Target: the ATP synthase F1 complex delta/epsilon subunit N-terminal domain-containing protein from Myroides marinus.

Target sequence: MSIVHKPIEVYIDNEDSDDGFYNLGFVMNREVGVLPHHVGLCRDFIEEPDYVYIEADDQIYGFLTNQISYEIKGTLLTITLLDEHVFYWNKEKTFTVEFDIINSKEIKHCLEVMCNFESI

Starting nanobody, numbered sequentially along its chain: EVQLLESGGGLVQPGGSLRLSCAASGFKFSNAFMSWVRQAPGKGPEWVSGISWSGRDTYYAASVKGRFTISRDNSKNTLYLQMNSLRAEDTAVYYCARSISMFGRVKARPRGQGTLVTVSS

Backbone model:
Amino acid sequence: MSIVHKPIEVYIDNEDSDDGFYNLGFVMNREVGVLPHHVGLCRDFIEEPDYVYIEADDQIYGFLTNQISYEIKGTLLTITLLDEHVFYWNKEKTFTVEFDIINSKEIKHCLEVMCNFESI
Amino acid sequence: EVQLLESGGGLVQPGGSLRLSCAASGFKFSNAFMSWVRQAPGKGPEWVSGISWSGRDTYYAASVKGRFTISRDNSKNTLYLQMNSLRAEDTAVYYCARSISMFGRVKARPRGQGTLVTVSS
């Protein structure tokens, strides 16, 4: 059964600017030894436009991918890795997080931008 | 339209201190992760420090940890770097940058001219 993470902070940077950066991050805790502390997704449309960067806790666990899907059911977001990558702390391909309904529109928009890899 | 203006650099003796400032405009500063990046003569860029949007979380490269302190004032759209116990190897042009991630991610996009810090006897 997948664990549902409950973040203490949600970071959303979906400002439409000429930097082309989008970020969505979930801070679960800041306690030593309680993993994961943070899971984030970001996309750089200028330097790496075809990939999303996924990082948990430290850049040594970061990776680029465009083989990723997401599903939102109510206030639950599930991220699924569709390539060889796994999340480092449990070696699973899914990460499920509960978000506050207040953030729903911004989270949905950020994911729609960051995880859209369909090109014409 | 994103503008980042660094200031506060100068010539300082080893062991000295400087405080760098970065004035930001053209984006919502309070929503952005920010970083300091430096480039020494003849070398590539090196990430120095990062800070979360609220200022609650700060991160440092091993070479500067304990000597440098990053901070921000969201009411003034300004990023700071307090540099203490300066060493010759800290000589570089320092840039502030909007960054993608604060948790050790080194990807940052400088936009300004930077401010030169020279540490010399």
């Amino acid at each position: 059964m997948s664990i549902v993470h409950k973040p203490i902070e949600v970071y959303i940077d979906n400002e439409d600017s000429d930097d082309g950066f989008y970020n969505l991050g979930f801070v679960m805790n800041r306690e030593v030894g309680v993993l994961p502390h943070h899971v984030g997704l970001c996309r750089d449309f200028i330097e790496e436009p075809d990939y999303v960067y996924i990082e948990a806790d430290d850049q040594i666990y970061g990776f680029l991918t465009n083989q990723i899907s997401y599903e939102i059911k109510g206030t639950l977001l599930t991220i699924t890795l569709l390539d060889e990558h796994v999340f480092y702390w449990n070696k699973e391909k899914t990460f499920t997080v509960e978000f506050d309904i207040i953030n729903s529109k911004e989270i949905k928009h950020c994911l729609e931008v960051m995880c859209n890899f369909e090109s014409i | 339209e994103v503008q980042l203006l660094e200031s506060g650099g100068g010539l300082v003796q080893p062991g000295g201190s400087l405080r760098l400032s970065c004035a930001a405009s053209g984006f919502k500063f309070s929503n952005a992760f920010m970083s300091w990046v430096r480039q020494a003569p003849g070398k590539g860029p090196e990430w120095v420090s990062g800070i979360s949007w609220s200022g609650r979380d700060t991160y440092y490269a091993a070479s500067v940890k304990g000597r440098f302190t990053i901070s921000r004032d969201n009411s003034k759209n300004t990023l700071y770097l307090q540099m203490n116990s300066l060493r010759a190897e800290d000589t570089a042009v320092y840039y502030c940058a909007r960054s993608i991630s604060m948790f050790g991610r080194v990807k940052a996009r400088p936009r300004g001219q930077g401010t030169l810090v020279t540490v010399s006897s």

Every structure and binding outcome here is computed, with no experimental measurement behind it.

## Round 1

What happens when the binder changes N to Y at position 31 and I to Y at position 100?

Prediction: Predicted binding is weaker, so the starting design stays. I100, in CDR3, rests against target F21, C42 and D44, while N31, in CDR1, only grazes the target. Tyrosine may be too bulky at 100, but the variant cannot be placed reliably enough to tell.

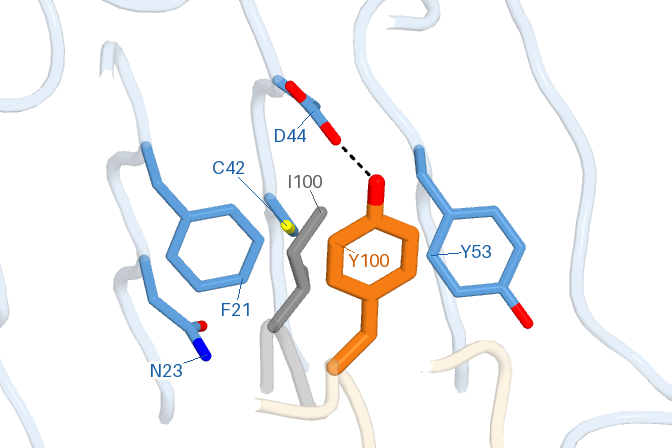
I to Y at position 100, old side chain gray and new orange, with target residues including F21, C42 and D44 in blue. Each close-up shows one of several predicted models, with close polar atoms joined by dashes; a bond that most other predictions lack is treated as absent in the text.

## Round 2

How does CDR3 respond to R to H at position 98, G to Q at 104 and R to N at 109?

Prediction: The variant is far less likely to bind, by the model. R98 forms salt bridges with target D13 and D19, and R109 with target D44 and E47; G104 has no steady partner. The new arrangement is uncertain, but removing positive charges from this acidic surface is a plausible cost.

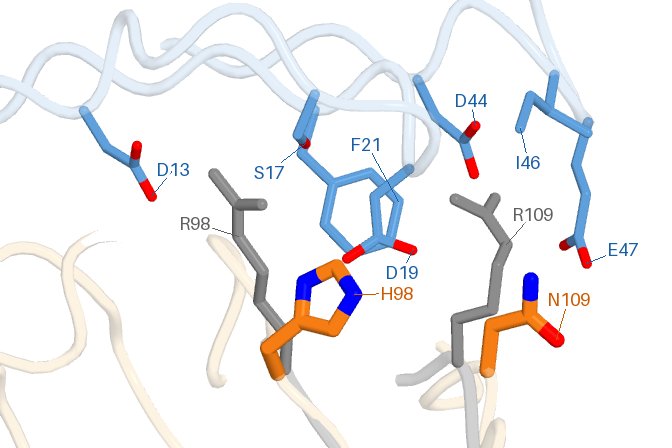
R to H at position 98 and R to N at 109, overlaid on the earlier pose near target D13, D19, D44 and E47.

## Round 3

What follows from S to I at position 99 and G to S at 104?

Prediction: Predicted binding is much weaker. Binder S99 only brushes target F21 and N23, and G104 makes no lasting contact. With no dependable pose for the variant, the contacts do not explain the loss.

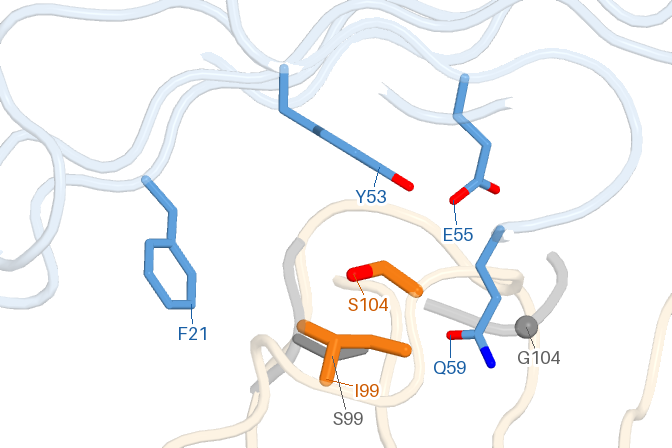
S to I at position 99 and G to S at 104, overlaid on the earlier pose near target F21, Y53 and Q59.

## Round 4

What about S to D at position 99 with I to M at 100?

Prediction: By the model, this design is less likely to bind. Its placement is unresolved. Aspartate may be unwelcome near an acidic target, and methionine may not reproduce the fit of I100 against target F21, C42 and D44.

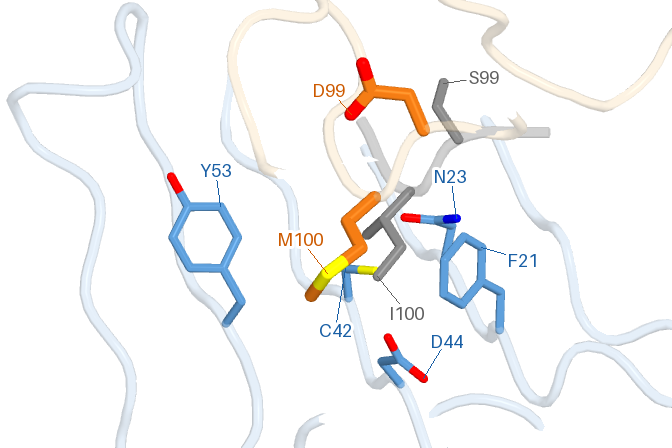
S to D at position 99 and I to M at 100, with target F21, N23, C42 and D44.

## Round 5

How does the binder fare with F to I at position 33, I to G at 100 and F to M at 103?

Prediction: Predicted binding is much stronger, and this becomes the best design so far. In CDR1, I33 keeps the contact with target Y11. G100 gives up most of isoleucine's packing, position 103 shifts from target H38 to D58, and binder K107 gains contact with target F21. Glycine and a flexible methionine may let CDR3 settle more comfortably, though no substitution is tested alone.

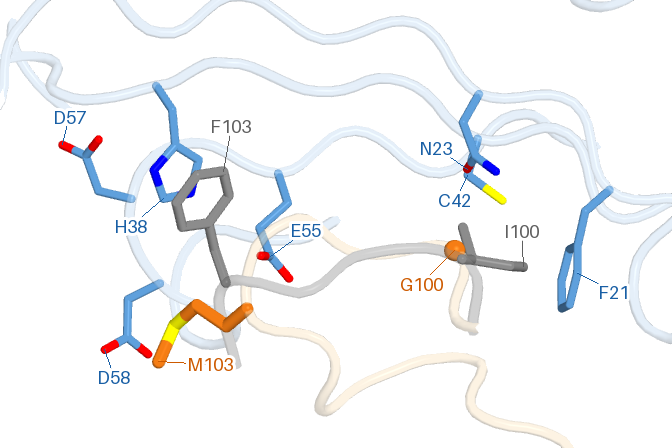
I to G at position 100 and F to M at 103, with target F21, H38, C42 and D58.

## Round 6

What is the effect of W to F at position 53 and R to N at 109?

Prediction: Binding is predicted to be weaker than for the round 5 design. In CDR2, the smaller ring still meets target E9 and Y11 but loses V27. N109 hydrogen-bonds to target D44, whereas arginine bridges D44 and E47 and touches D19 and F21. A short, neutral side chain probably cannot replace that network.

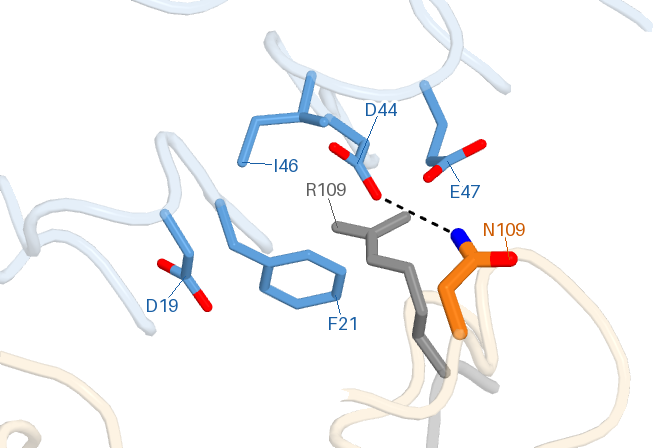
R to N at position 109, with target D19, F21, D44 and E47.

## Round 7

What comes of W to R at position 53, K to F at 107 and R to K at 109?

Prediction: The model makes binding far less likely. No trustworthy pose emerges. Phenylalanine cannot keep K107's salt bridges to target D44 and E48, which may matter. W53's packing against target Y11 and R109's network are also at risk.

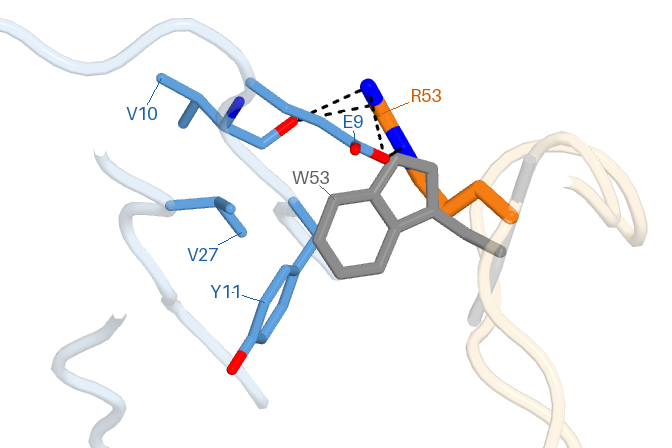
W to R at position 53, with target E9, Y11 and V27.

## Round 8

How do N to Y at position 31 and K to I at 107 affect the design?

Prediction: Predicted binding weakens. Position 31 trades target D13 for I12. I107 only skims target F21 and D44, losing lysine's salt bridges, while binder R109 lets go of target F21 and the D19 backbone. This suggests that positive charge is useful at 107.

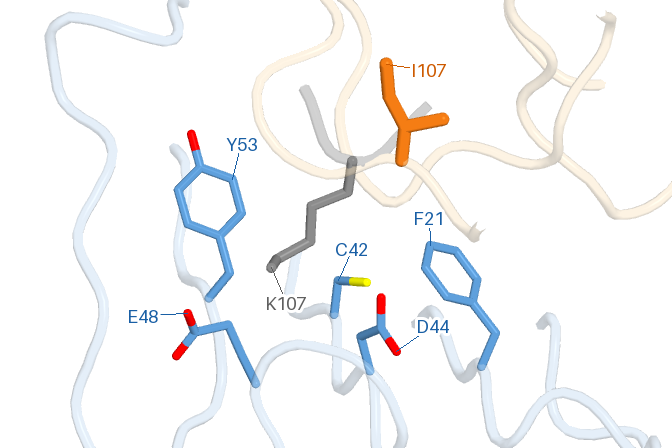
K to I at position 107, with target F21, D44 and E48.

## Round 9

What happens with A to Y at position 32 and R to Q at 105?

Prediction: This variant is much less likely to bind, by the model. In CDR1, Y32 hydrogen-bonds to target D13, which alanine scarcely reaches, but binder R98 loses its salt bridge to that residue. In CDR3, position 105 exchanges packing against target Q59 for a backbone hydrogen bond. Tyrosine may be displacing a more valuable partner of D13.

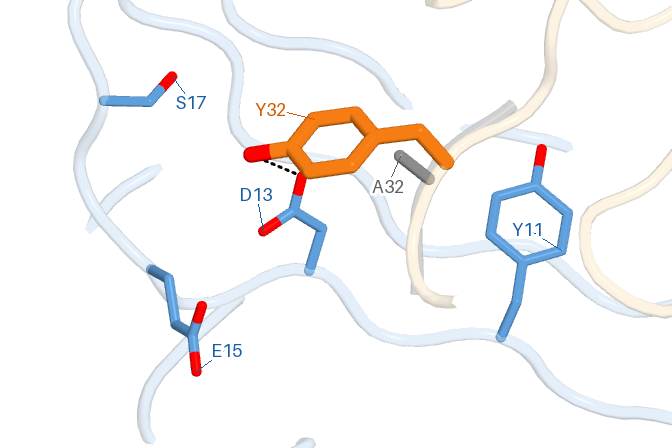
A to Y at position 32, with target Y11, D13 and S17.

## Round 10

What results from W to Q at position 53, G to V at 100 and M to L at 103?

Prediction: Much weaker binding is predicted. Q53 retains only target Y11, V100 lies against target F21 and C42, and position 103 moves from target D58 to H38 and D57. Binder K107 loses target F21 and D44, so a side chain at 100 may compete with that lysine for room.

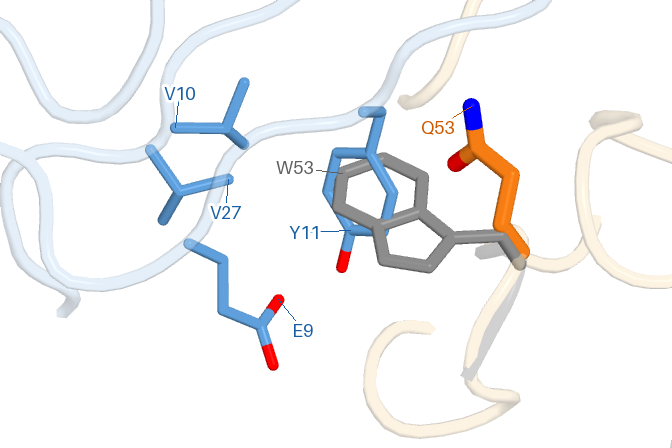
W to Q at position 53, with target E9, Y11 and V27.

## Round 11

Where do I to F at position 33 and R to K at 105 leave the design?

Prediction: Predicted binding is about the same, and the round 5 design remains the best so far. Position 33 still touches target Y11, and 105 still touches target Q59. Since phenylalanine returns at little apparent cost, the earlier gain probably owes more to positions 100 or 103.

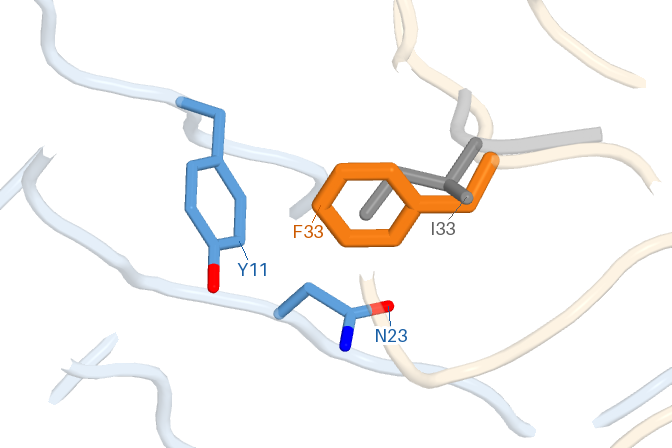
I to F at position 33, with target Y11 and N23.

## Round 12

How does CDR2 respond to W to P at position 53 and R to D at 56?

Prediction: The variant is more likely to bind, by the model, and becomes the best design so far. P53 keeps only target Y11. R56 pairs with target E9 but sits near the positive R30; D56 reverses this, pairing with R30 near the negative E9. Binder S99 gains a hydrogen bond to target N23, as do S101 and M102 to target E55. Complementing R30 may help, though proline's share cannot be separated.

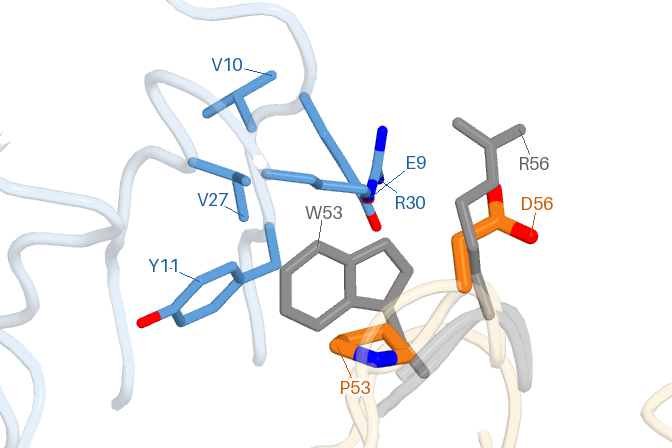
W to P at position 53 and R to D at 56, with target E9, Y11 and R30.

## Round 13

What follows from N to I at position 31 and S to H at 101?

Prediction: Against the round 12 design, predicted binding is far weaker. I31 holds target I12 but loses D13. In CDR3, H101 touches target E55 without serine's hydrogen bond, and binder M102's backbone bond to E55 also disappears. A small hydroxyl probably suits this spot better than a ring.

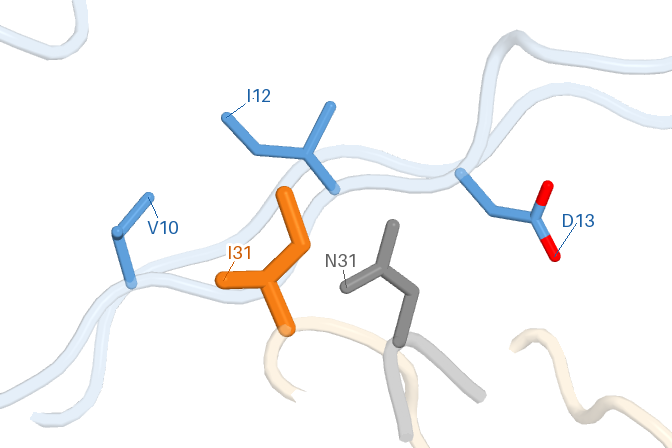
N to I at position 31, with target V10, I12 and D13.

## Round 14

What about Y to F at position 59, R to V at 98 and G to M at 104?

Prediction: Binding becomes far less likely in the model. The pose is uncertain, but phenylalanine lacks the hydroxyl with which CDR2's Y59 can bond to target H38, and valine cannot form R98's salt bridges to target D13 and D19. Either loss could contribute, as could added bulk at 104, where glycine just brushes target Q59.

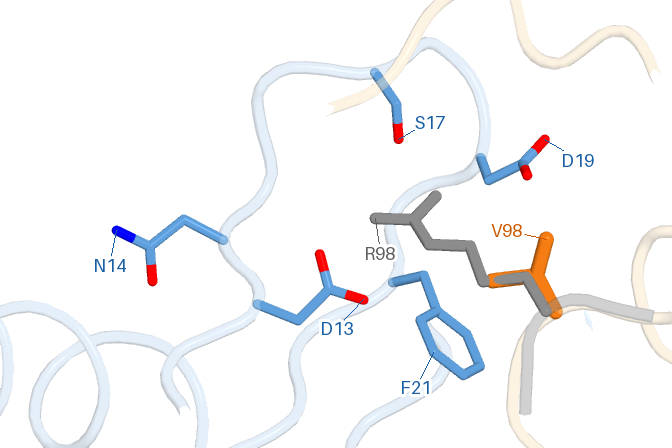
R to V at position 98, overlaid on the earlier pose near target D13, S17, D19 and F21.

## Round 15

How does the binder fare with N to D at position 31, S to I at 101 and G to H at 104?

Prediction: Its predicted binding is much weaker. D31 loses the hydrogen bond to the target's I12 backbone. I101 lies against target G40, C42, Y53 and E55, and H104 bonds to target Y53, but binder positions 99, 101 and 102 lose their hydrogen bonds. The added contacts apparently do not make up for these losses.

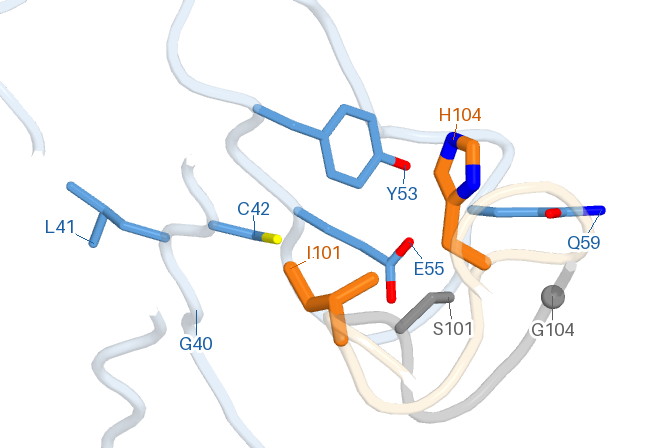
S to I at position 101 and G to H at 104, with target G40, C42, Y53 and E55.

## Round 16

What is the effect of D to I at position 56, S to E at 99 and R to H at 109?

Prediction: By the model, the design is far less likely to bind. I56 touches target R30 without a salt bridge, and E99 loses the backbone bond to target N23. H109 hydrogen-bonds to target D44 and touches E47, giving up D19 and F21. The loss of charge pairing in both loops is a likely contributor.

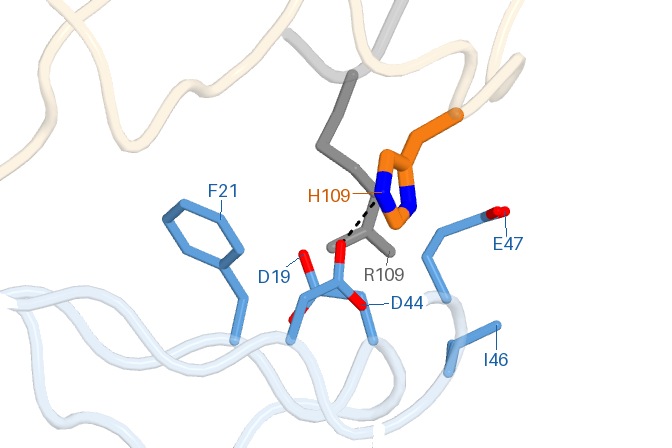
R to H at position 109, with target D19, F21, D44 and E47.

## Round 17

What happens with M to R at position 102 and M to R at 103?

Prediction: Predicted binding is far weaker. R102 keeps target H38 but loses Y11 and the backbone bond to E55, and approaches the positive R30. R103 still touches target D58 but loses its backbone bond to Q59. Repulsion and lost hydrogen bonds may explain why this stretch of CDR3 does better uncharged.

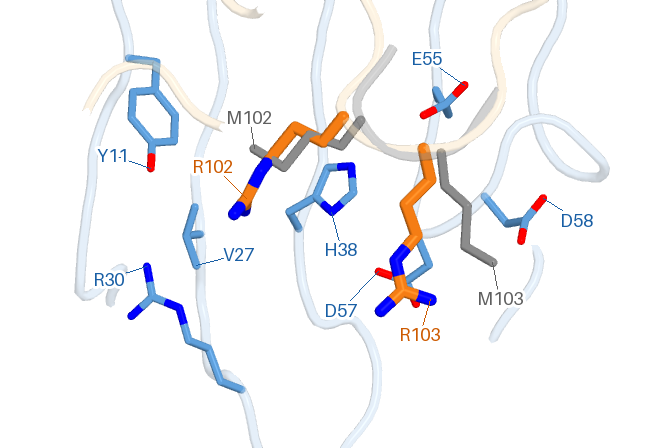
M to R at positions 102 and 103, with target Y11, R30, H38, E55 and D58.

## What the predictions favor

The best design overall comes from round 12, with much stronger predicted binding than the start. It carries F to I at position 33, W to P at 53, R to D at 56, I to G at 100 and F to M at 103.

Final sequence: EVQLLESGGGLVQPGGSLRLSCAASGFKFSNAIMSWVRQAPGKGPEWVSGISPSGDDTYYAASVKGRFTISRDNSKNTLYLQMNSLRAEDTAVYYCARSGSMMGRVKARPRGQGTLVTVSS

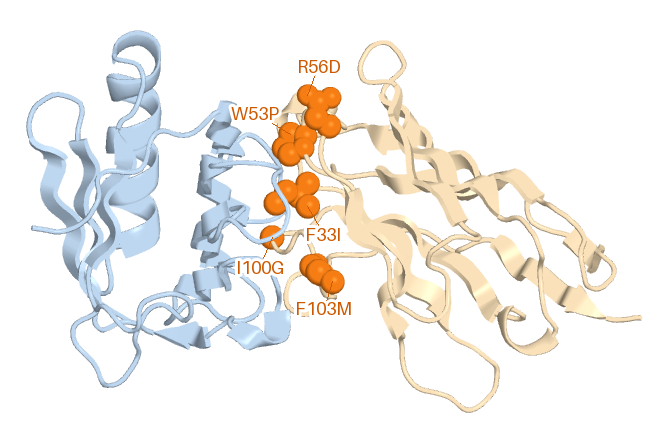
The final complex, target pale blue and binder pale orange, with side chains that differ from the start as orange spheres.

Because substitutions always come in groups, preferences at single positions are inferences. The predictions favor charges matched locally: binder R98 with target D13 and D19, K107 with E48, R109 with D44, and framework R111 with D18 and D19. Around target R30, they favor the binder's acidic D56 and D57.

In CDR3, they favor small residues at 99 to 101 and at 104, with S101 bonding to target E55, and methionines at 102 and 103, whose backbones bond to target E55 and Q59. Binder N31 and Y59 add hydrogen bonds to target I12 and H38. Target Y11 takes nonpolar partners: I or F at 33, P53 and M102.

The predictions argue against removing the positive charges at 98, 107 or 109, enlarging position 32 or the small CDR3 residues, and placing arginine beside target R30.